Reading the interface of a minibinder for a streptococcal aspartyl-tRNA synthetase

The target is a sequence from the aspartyl-tRNA synthetase of Streptococcus, possibly a single domain of the protein.

Target sequence: MSRLITNLIGQKVNIVMEDGRLEWEILDVDGDWVYLERTDKKGNRTEKYIPIDAIYSIERLTLASEGK

The starting design is a helical minibinder of 87 residues: SMSEERIERLYGSAARFLRRLARRVERGEGDPREMLRAVYEWLVRLARKSRRLPPEIRETLRELREFMREYYPEELAELEAEEAAEQ

Here is the predicted structure of the unmutated complex.
């Protein structure tokens, strides 16, 4: 999981967690933690650090048609 | 609903991250304020959900509060206020 997430740094992906599915940009991976950023419709920027084990799935637009 | 095994992995991840962040602060290497906030919030969440680990997670929270009281007292005050309001 963390190796795949490291390869996605700089990309916008849909991330599924307990609270739902949202689009995030992956900015960095630090050990077992991922630094995420998104901008809402009002232009407010949100940054989050989350543990990788909190992620249920990652959906990338270019990968969705193939399944992983 | 989160399984106890997942809670244990998340707790281990948070504890390891906390240790790294604390060393960064003590060395003056950056200002990981938001990362410490994230660890705090996850530990509170995990302590509420865990059946097997609440004493251990609460001990780690106590240590984190003590650390933040020294280095980030205003951030700690905000986190504690937010925690109380979520009752």
């Amino acid at each position: 999981m963390s190796r795949l997430i490291t390869n996605l740094i700089g990309q916008k992906v849909n991330i599924v967690m307990e609270d739902g599915r949202l689009e995030w940009e992956i900015l960095d991976v630090d050990g077992d933690w991922v630094y995420l950023e998104r901008t809402d419709k009002k232009g407010n920027r949100t940054e989050k650090y989350i543990p990788i084990d909190a992620i249920y799935s990652i959906e990338r637009l270019t990968l969705a048609s193939e399944g992983k | 609903s989160m399984s106890e095994e997942r809670i244990e992995r998340l707790y281990g991840s948070a504890a390891r991250f906390l240790r790294r962040l604390a060393r960064r602060v003590e060395r003056g290497e950056g200002d990981p304020r938001e990362m410490l906030r994230a660890v705090y919030e996850w530990l509170v969440r995990l302590a509420r959900k865990s059946r097997r680990l609440p004493p251990e997670i609460r001990e780690t929270l106590r240590e984190l509060r003590e650390f933040m009281r020294e280095y980030y007292p205003e951030e700690l005050a905000e986190l504690e206020a937010e925690e109380a309001a979520e009752q």

The site spans strands, loops and a short helix of the target. It combines the rings of Trp33, Tyr49, Pro51 and Tyr56 with a small Ala54 and the acidic Glu18, Asp30, Asp32 and Asp53. The binder faces it with its first two helices.

All structures and outcomes here are computed, and none has been tested in the laboratory. Each candidate mutates the template, meaning the best design so far, and is compared with it. Mutations always refer to the binder.

What does Ala38→Leu do in the second helix? The candidate scores below the starting design, which remains the template. The alanine only grazes the target's Trp33 and Tyr49, and with leucine there the binder cannot be placed with confidence. What looks like spare room may be too narrow for a larger side chain.

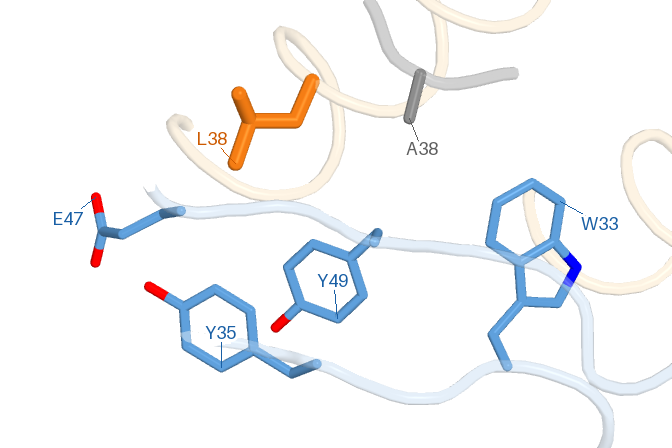
Ala38→Leu near the target's Trp33, Tyr35, Glu47 and Tyr49, with the old side chain gray, the new one orange and target residues blue. In every panel, a dashed line is a polar contact in that particular model; the text counts only contacts that most of the models share.

How does Glu34→Pro fare in the same helix? Predicted affinity rises sharply, and this becomes the template. The glutamate hardly reaches the target's Tyr49, whereas proline rests against it. Proline rings pair well with aromatic ones, and shedding a negative charge may also suit this acidic site. The binder's Phe17 now meets Tyr49 too, while its Val39 loosens from the target's Trp33 and its Ser13 trades a hydrogen bond to Trp33 for bonds to Asp32 and Asp53.

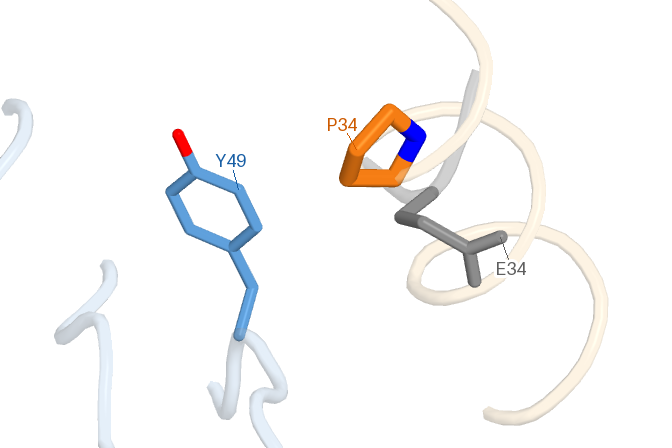
Glu34→Pro beside the target's Tyr49.

Does Val39→Ala, further along that helix, make a difference? It is predicted to be tolerated, with about the same result, and the template stays. Valine's light touch on the target's Trp33 disappears, as does the hydrogen bond from the binder's Ser13 to the target's Asp53. Neither seems to contribute much here.

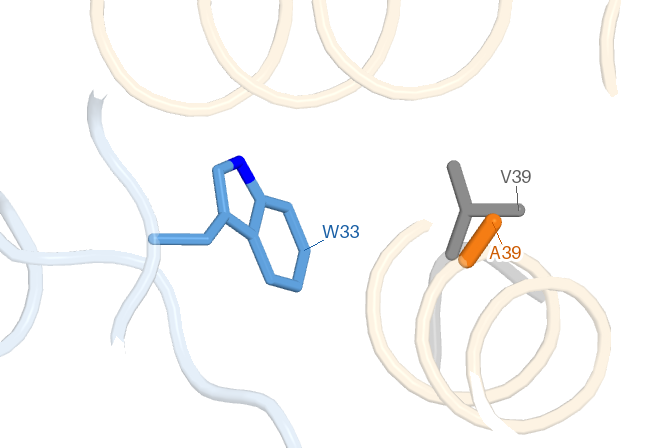
Val39→Ala near the target's Trp33.

What about Arg20→Met in the first helix? It is expected to hurt and is dropped. Arginine forms salt bridges with the target's Asp30 and Asp32 and a hydrogen bond to the Asp30 backbone, while neutral methionine merely brushes Asp30. Other contacts shift in both directions, but losing these polar links is a plausible cause.

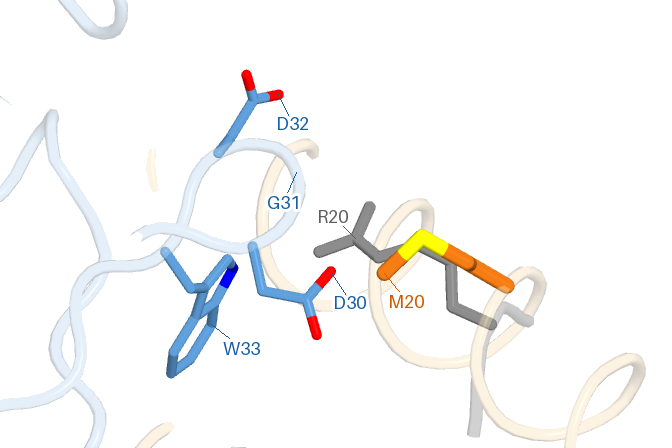
Arg20→Met with the target's Asp30, Gly31, Asp32 and Trp33.

How does the design respond to Arg9→Tyr, earlier in the first helix? Predicted affinity falls steeply, so the template is unchanged. The arginine has only slight contact with the target's Asp53, yet tyrosine leaves the binding arrangement uncertain. A broad, rigid ring may be hard to accommodate here.

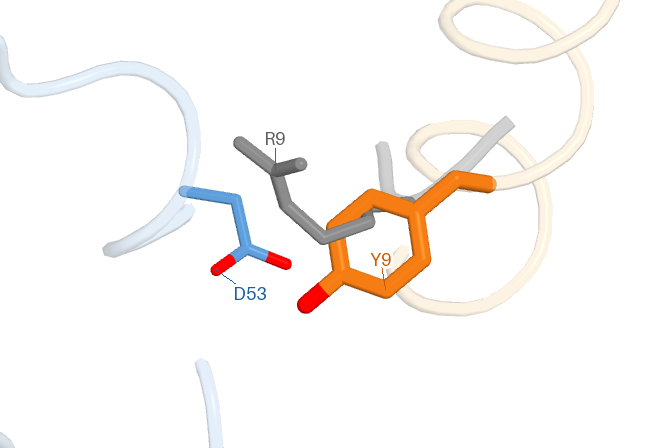
Arg9→Tyr beside the target's Asp53.

What happens with Ala38→Ile? It scores far below the template and is set aside. In this template the alanine sits snugly against the target's Trp33 and Tyr49, and with isoleucine no reliable complex emerges. As with leucine, extra bulk probably keeps the helix from approaching the two rings.

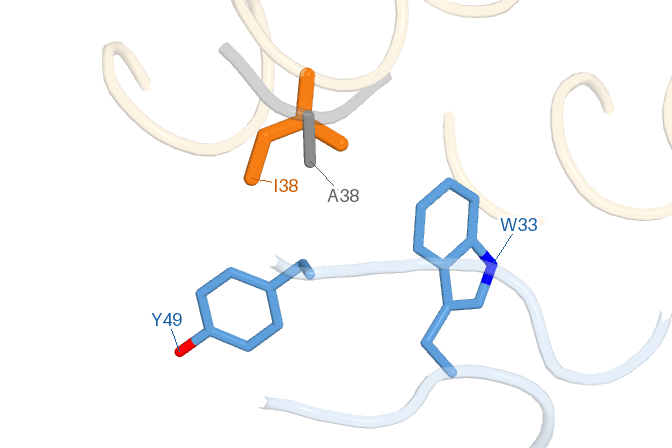
Ala38→Ile with the target's Trp33 and Tyr49.

What comes of Arg16→Leu/Phe17→Trp, at neighboring positions in the first helix? The pair is predicted to be highly damaging and is not kept. In the template, Arg16 forms a salt bridge with the target's Asp32, and Phe17 lies against its Trp33 and Tyr49. The candidate has no dependable placement. Either the lost charge or the enlarged ring could be responsible.

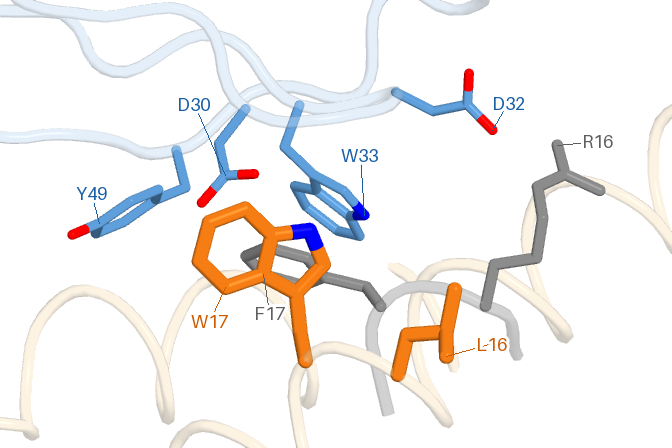
Arg16→Leu/Phe17→Trp with the target's Asp30, Asp32, Trp33 and Tyr49.

And Arg9→Leu/Arg65→Lys, in the first and third helices? Together they are expected to help, and both enter the template. Leucine settles against the target's Asp53, which arginine scarcely met, and the binder's Ser13 returns its hydrogen bond to the target's Trp33 from Asp32 and Asp53. Position 65 has no lasting target contact with either residue. A helix-friendly leucine fitting closely is the likelier explanation, but the two mutations are never tried separately.

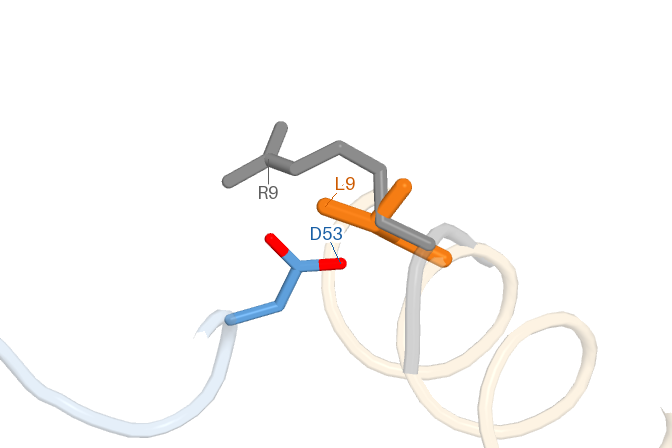
Arg9→Leu beside the target's Asp53.

Where does Met35→Gln, in the second helix, leave the design? It scores above the template and replaces it. Methionine simply leans on the target's Tyr49. Glutamine keeps that contact and adds hydrogen bonds to Tyr49 and Asp30, suggesting that an amide suits this meeting of ring and acid. The binder's Ala14 also comes against the target's Trp33. The gain comes despite losses: the binder's Phe17 leaves Tyr49, its Arg20 gives up the Asp30 salt bridge, and its Trp42 parts from the target's Met17.

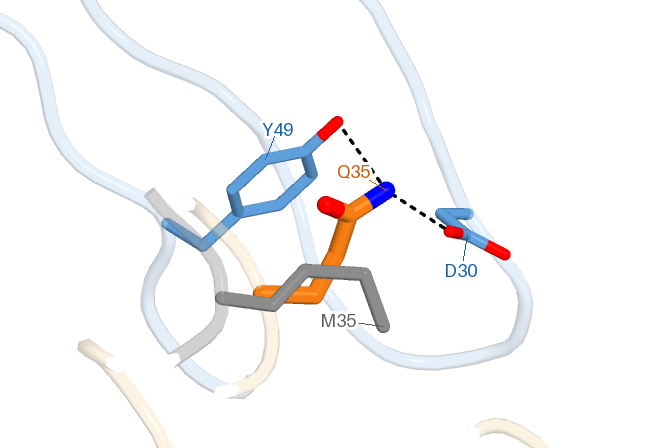
Met35→Gln with the target's Asp30 and Tyr49.

What is the effect of Arg20→Gln/Arg24→Lys in the first helix? Predicted affinity drops a long way, and the template stands. Glutamine grazes the target's Gly31 just as Arg20 now does, and lysine preserves the salt bridge from position 24 to the target's Asp30. The contacts do not explain the fall, and it cannot be assigned to either mutation alone.

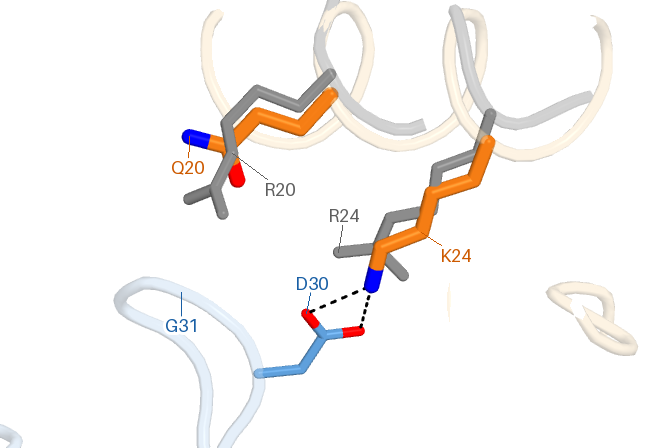
Arg20→Gln/Arg24→Lys with the target's Asp30 and Gly31.

How does Phe17→Ile turn out? It is expected to hurt badly and is discarded. Phenylalanine lies against the target's Asp30 and Trp33, and with isoleucine the binder's position becomes unclear. A flat ring probably covers this surface in a way that a shorter, branched side chain cannot. Since the tryptophan candidate also fared poorly, size may matter as well as aromatic character.

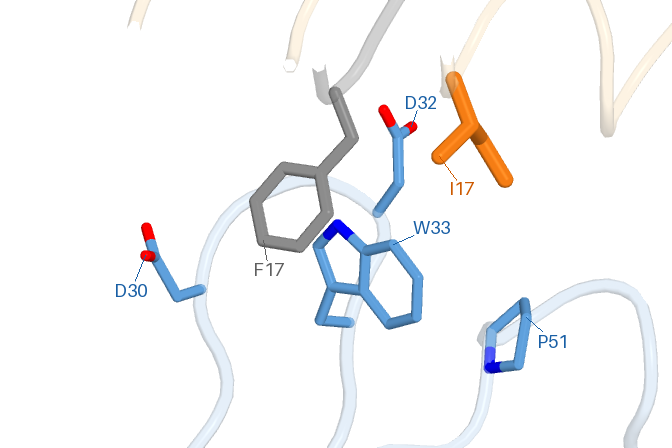
Phe17→Ile with the target's Asp30, Asp32, Trp33 and Pro51.

What follows from Gln35→His/Ala38→Leu in the second helix? The candidate scores well below the template and goes no further. The template's Gln35 hydrogen bonds to the target's Asp30 and Tyr49, and its Ala38 fits against Trp33 and Tyr49, but the candidate yields no trustworthy arrangement. Leucine at 38 was already unfavorable alone, so this says little about histidine at 35.

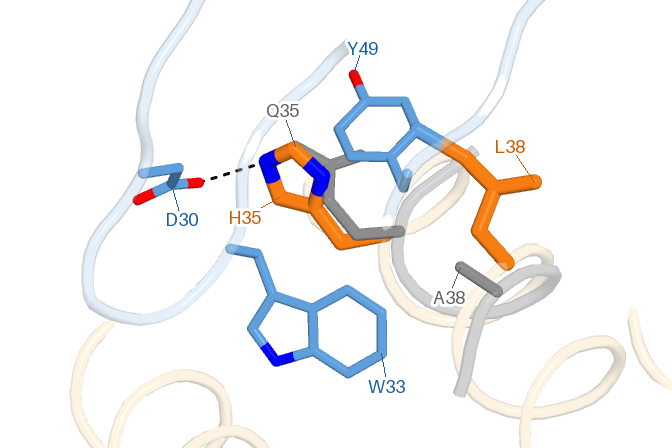
Gln35→His/Ala38→Leu with the target's Asp30, Trp33 and Tyr49.

What does Arg24→His do by itself? It is predicted to be very damaging, and the arginine stays. Histidine, shorter and mostly uncharged, makes no sustained target contact where arginine had a salt bridge to the target's Asp30. The binder's Arg20 takes up a bridge to Asp30, but its Gln35 loses the hydrogen bond there and its Ala14 leaves the target's Trp33. Arginine's reach and charge appear to steady this end of the interface.

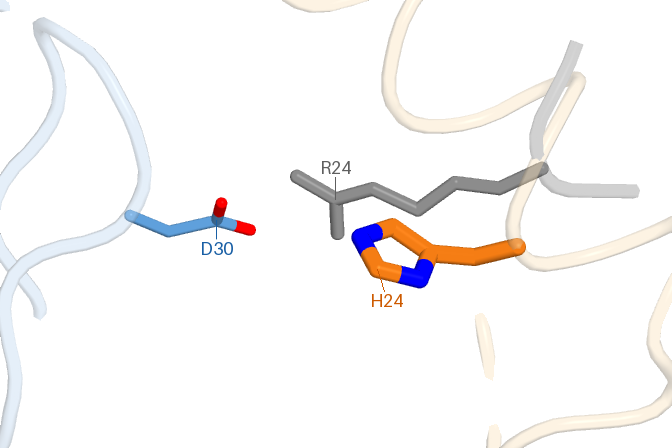
Arg24→His near the target's Asp30.

How does Leu9→Phe compare? Predicted affinity falls markedly, so leucine is retained. Both side chains rest on the target's Asp53. The binder's Arg16 gains a salt bridge to that aspartate, while its Ala14 loses touch with the target's Trp33. Taken with the tyrosine result, this suggests that an aromatic ring at position 9 disturbs how the first helix sits.

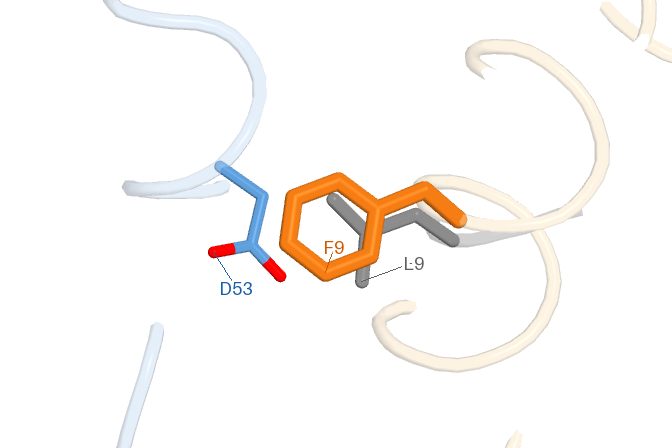
Leu9→Phe beside the target's Asp53.

What about Leu21→Ile, also in the first helix? It scores about level with the template and is not adopted. Leucine's faint contact with the target's Asp30 goes. The binder's Phe17 regains the target's Tyr49, and its Arg20 bridges to Asp30 and lies against Gly31. These additions bring no net benefit, so a longer set of contacts need not mean a better design.

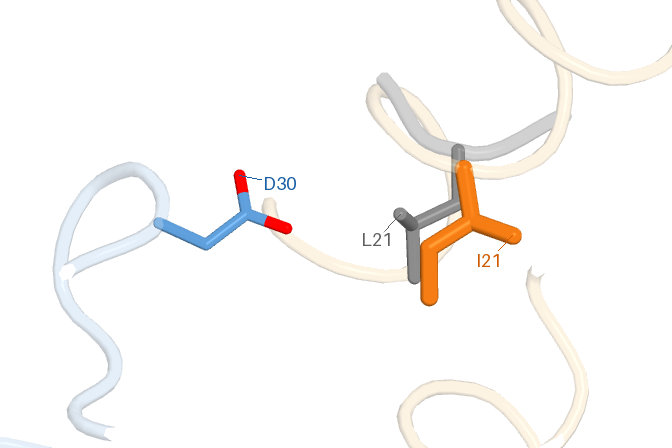
Leu21→Ile near the target's Asp30.

What happens when the first helix carries Leu10→Gln? The mutation is expected to hurt, and the template is kept. Leucine nestles against the target's Pro51, Asp53 and Ala54. Glutamine keeps the latter two and hydrogen bonds to the Asp53 backbone, but loses Pro51. Although the binder's Trp42 newly reaches the target's Ile50, this patch seems to prefer a nonpolar cover to an added hydrogen bond.

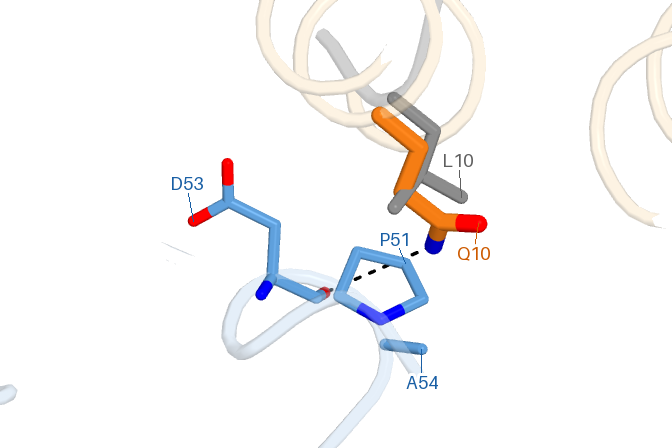
Leu10→Gln with the target's Pro51, Asp53 and Ala54.

How does Arg20→His perform? It scores below the template and is left behind. Arginine only skims the target's Gly31, whereas histidine hydrogen bonds to Asp30. The binder's Arg6 also gains a bond to the backbone of the target's Ala54, but its Ala14 slips off the target's Trp33. The direct contacts hardly account for the result. Arginine's positive charge may help near the acids even without a steady salt bridge.

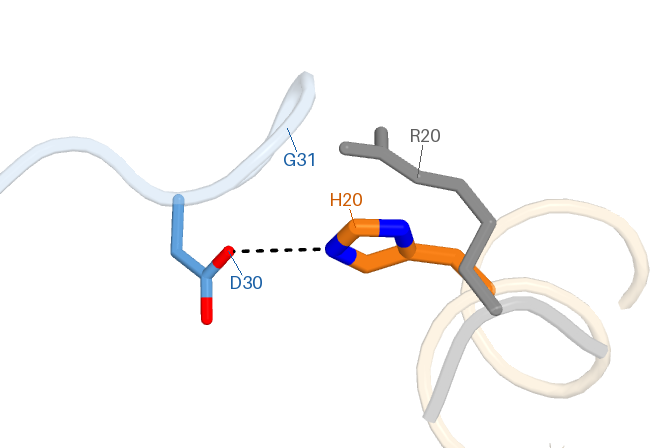
Arg20→His with the target's Asp30 and Gly31.

What is the result of Arg20→Lys/Gln35→Glu, one in each of the first two helices? Predicted affinity is much lower, and neither is carried forward. Lysine forms a salt bridge with the target's Asp30, which the template's arginine lacks. Glutamate keeps the contact and hydrogen bond with the target's Tyr49, but puts a negative charge beside Asp30 where glutamine had a hydrogen bond. The binder's Ala14 again leaves the target's Trp33. Repulsion is a reasonable suspect, though lysine may share the blame.

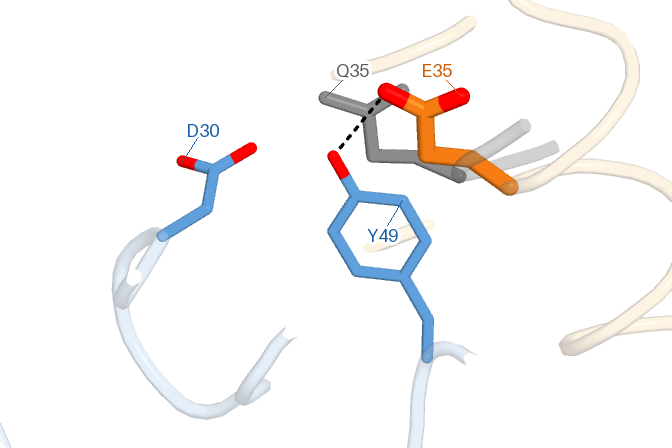
Gln35→Glu with the target's Asp30 and Tyr49.

And what does Ala38→Gly do? It is predicted to be advantageous and becomes the template. Glycine makes only slight contact with the target's Trp33 and Tyr49, where alanine pressed against both. The binder's Pro34 now also reaches the target's Tyr35, although its Arg45 comes close to the like-charged Lys48 of the target. Glycine usually costs helix stability, but removing the methyl group may let this helix settle closer, in keeping with the poor results for leucine and isoleucine.

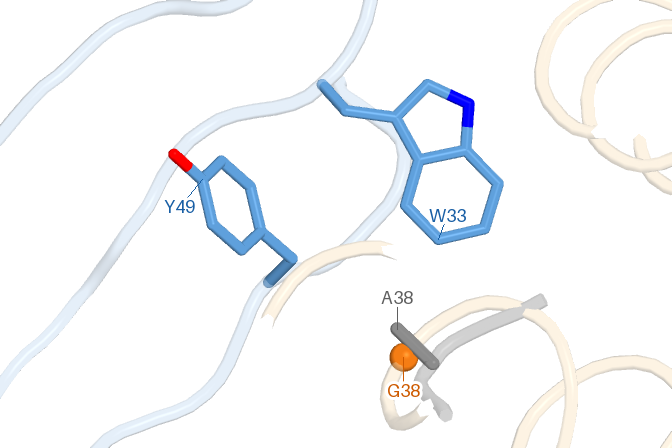
Ala38→Gly with the target's Trp33 and Tyr49.

That candidate is the best design overall. It carries Arg9→Leu/Glu34→Pro/Met35→Gln/Ala38→Gly/Arg65→Lys, scores far above the starting design and has a confidently predicted interface.

Final sequence: SMSEERIELLYGSAARFLRRLARRVERGEGDPRPQLRGVYEWLVRLARKSRRLPPEIRETLRELKEFMREYYPEELAELEAEEAAEQ

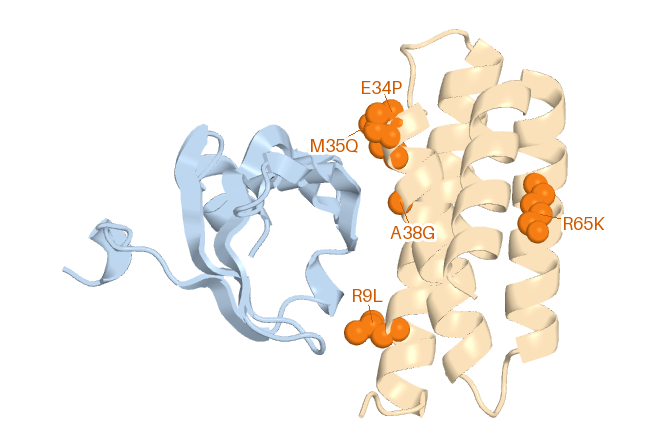
The final complex, with the target pale blue, the binder pale orange and the side chains that differ from the start as orange spheres.

The predictions favor a binder that fits closely around the target's Trp33 and Tyr49. That means phenylalanine at binder position 17 against Trp33, proline at 34 against Tyr49, and the smallest possible residue at 38. Leucine at 10 covers the target's Pro51 and Ala54, and leucine at 9, introduced only alongside another mutation, rests on Asp53. The binder's Arg6, Ser13, Ala14 and Trp42 also contribute contacts, but are never varied.

Around the target's Asp30, the predictions favor arginine at binder position 24 for a salt bridge and a neutral glutamine at 35 that hydrogen bonds to both Asp30 and Tyr49. Arginine is also best kept at 20, despite its sparse final contacts. Positions 21 and 39 tolerate the modest changes tried. The features to avoid are bulk at 38, aromatic rings at 9, isoleucine at 17, a polar side chain at 10, neutral replacements for the arginines at 20 and 24, and probably a negative charge at 35.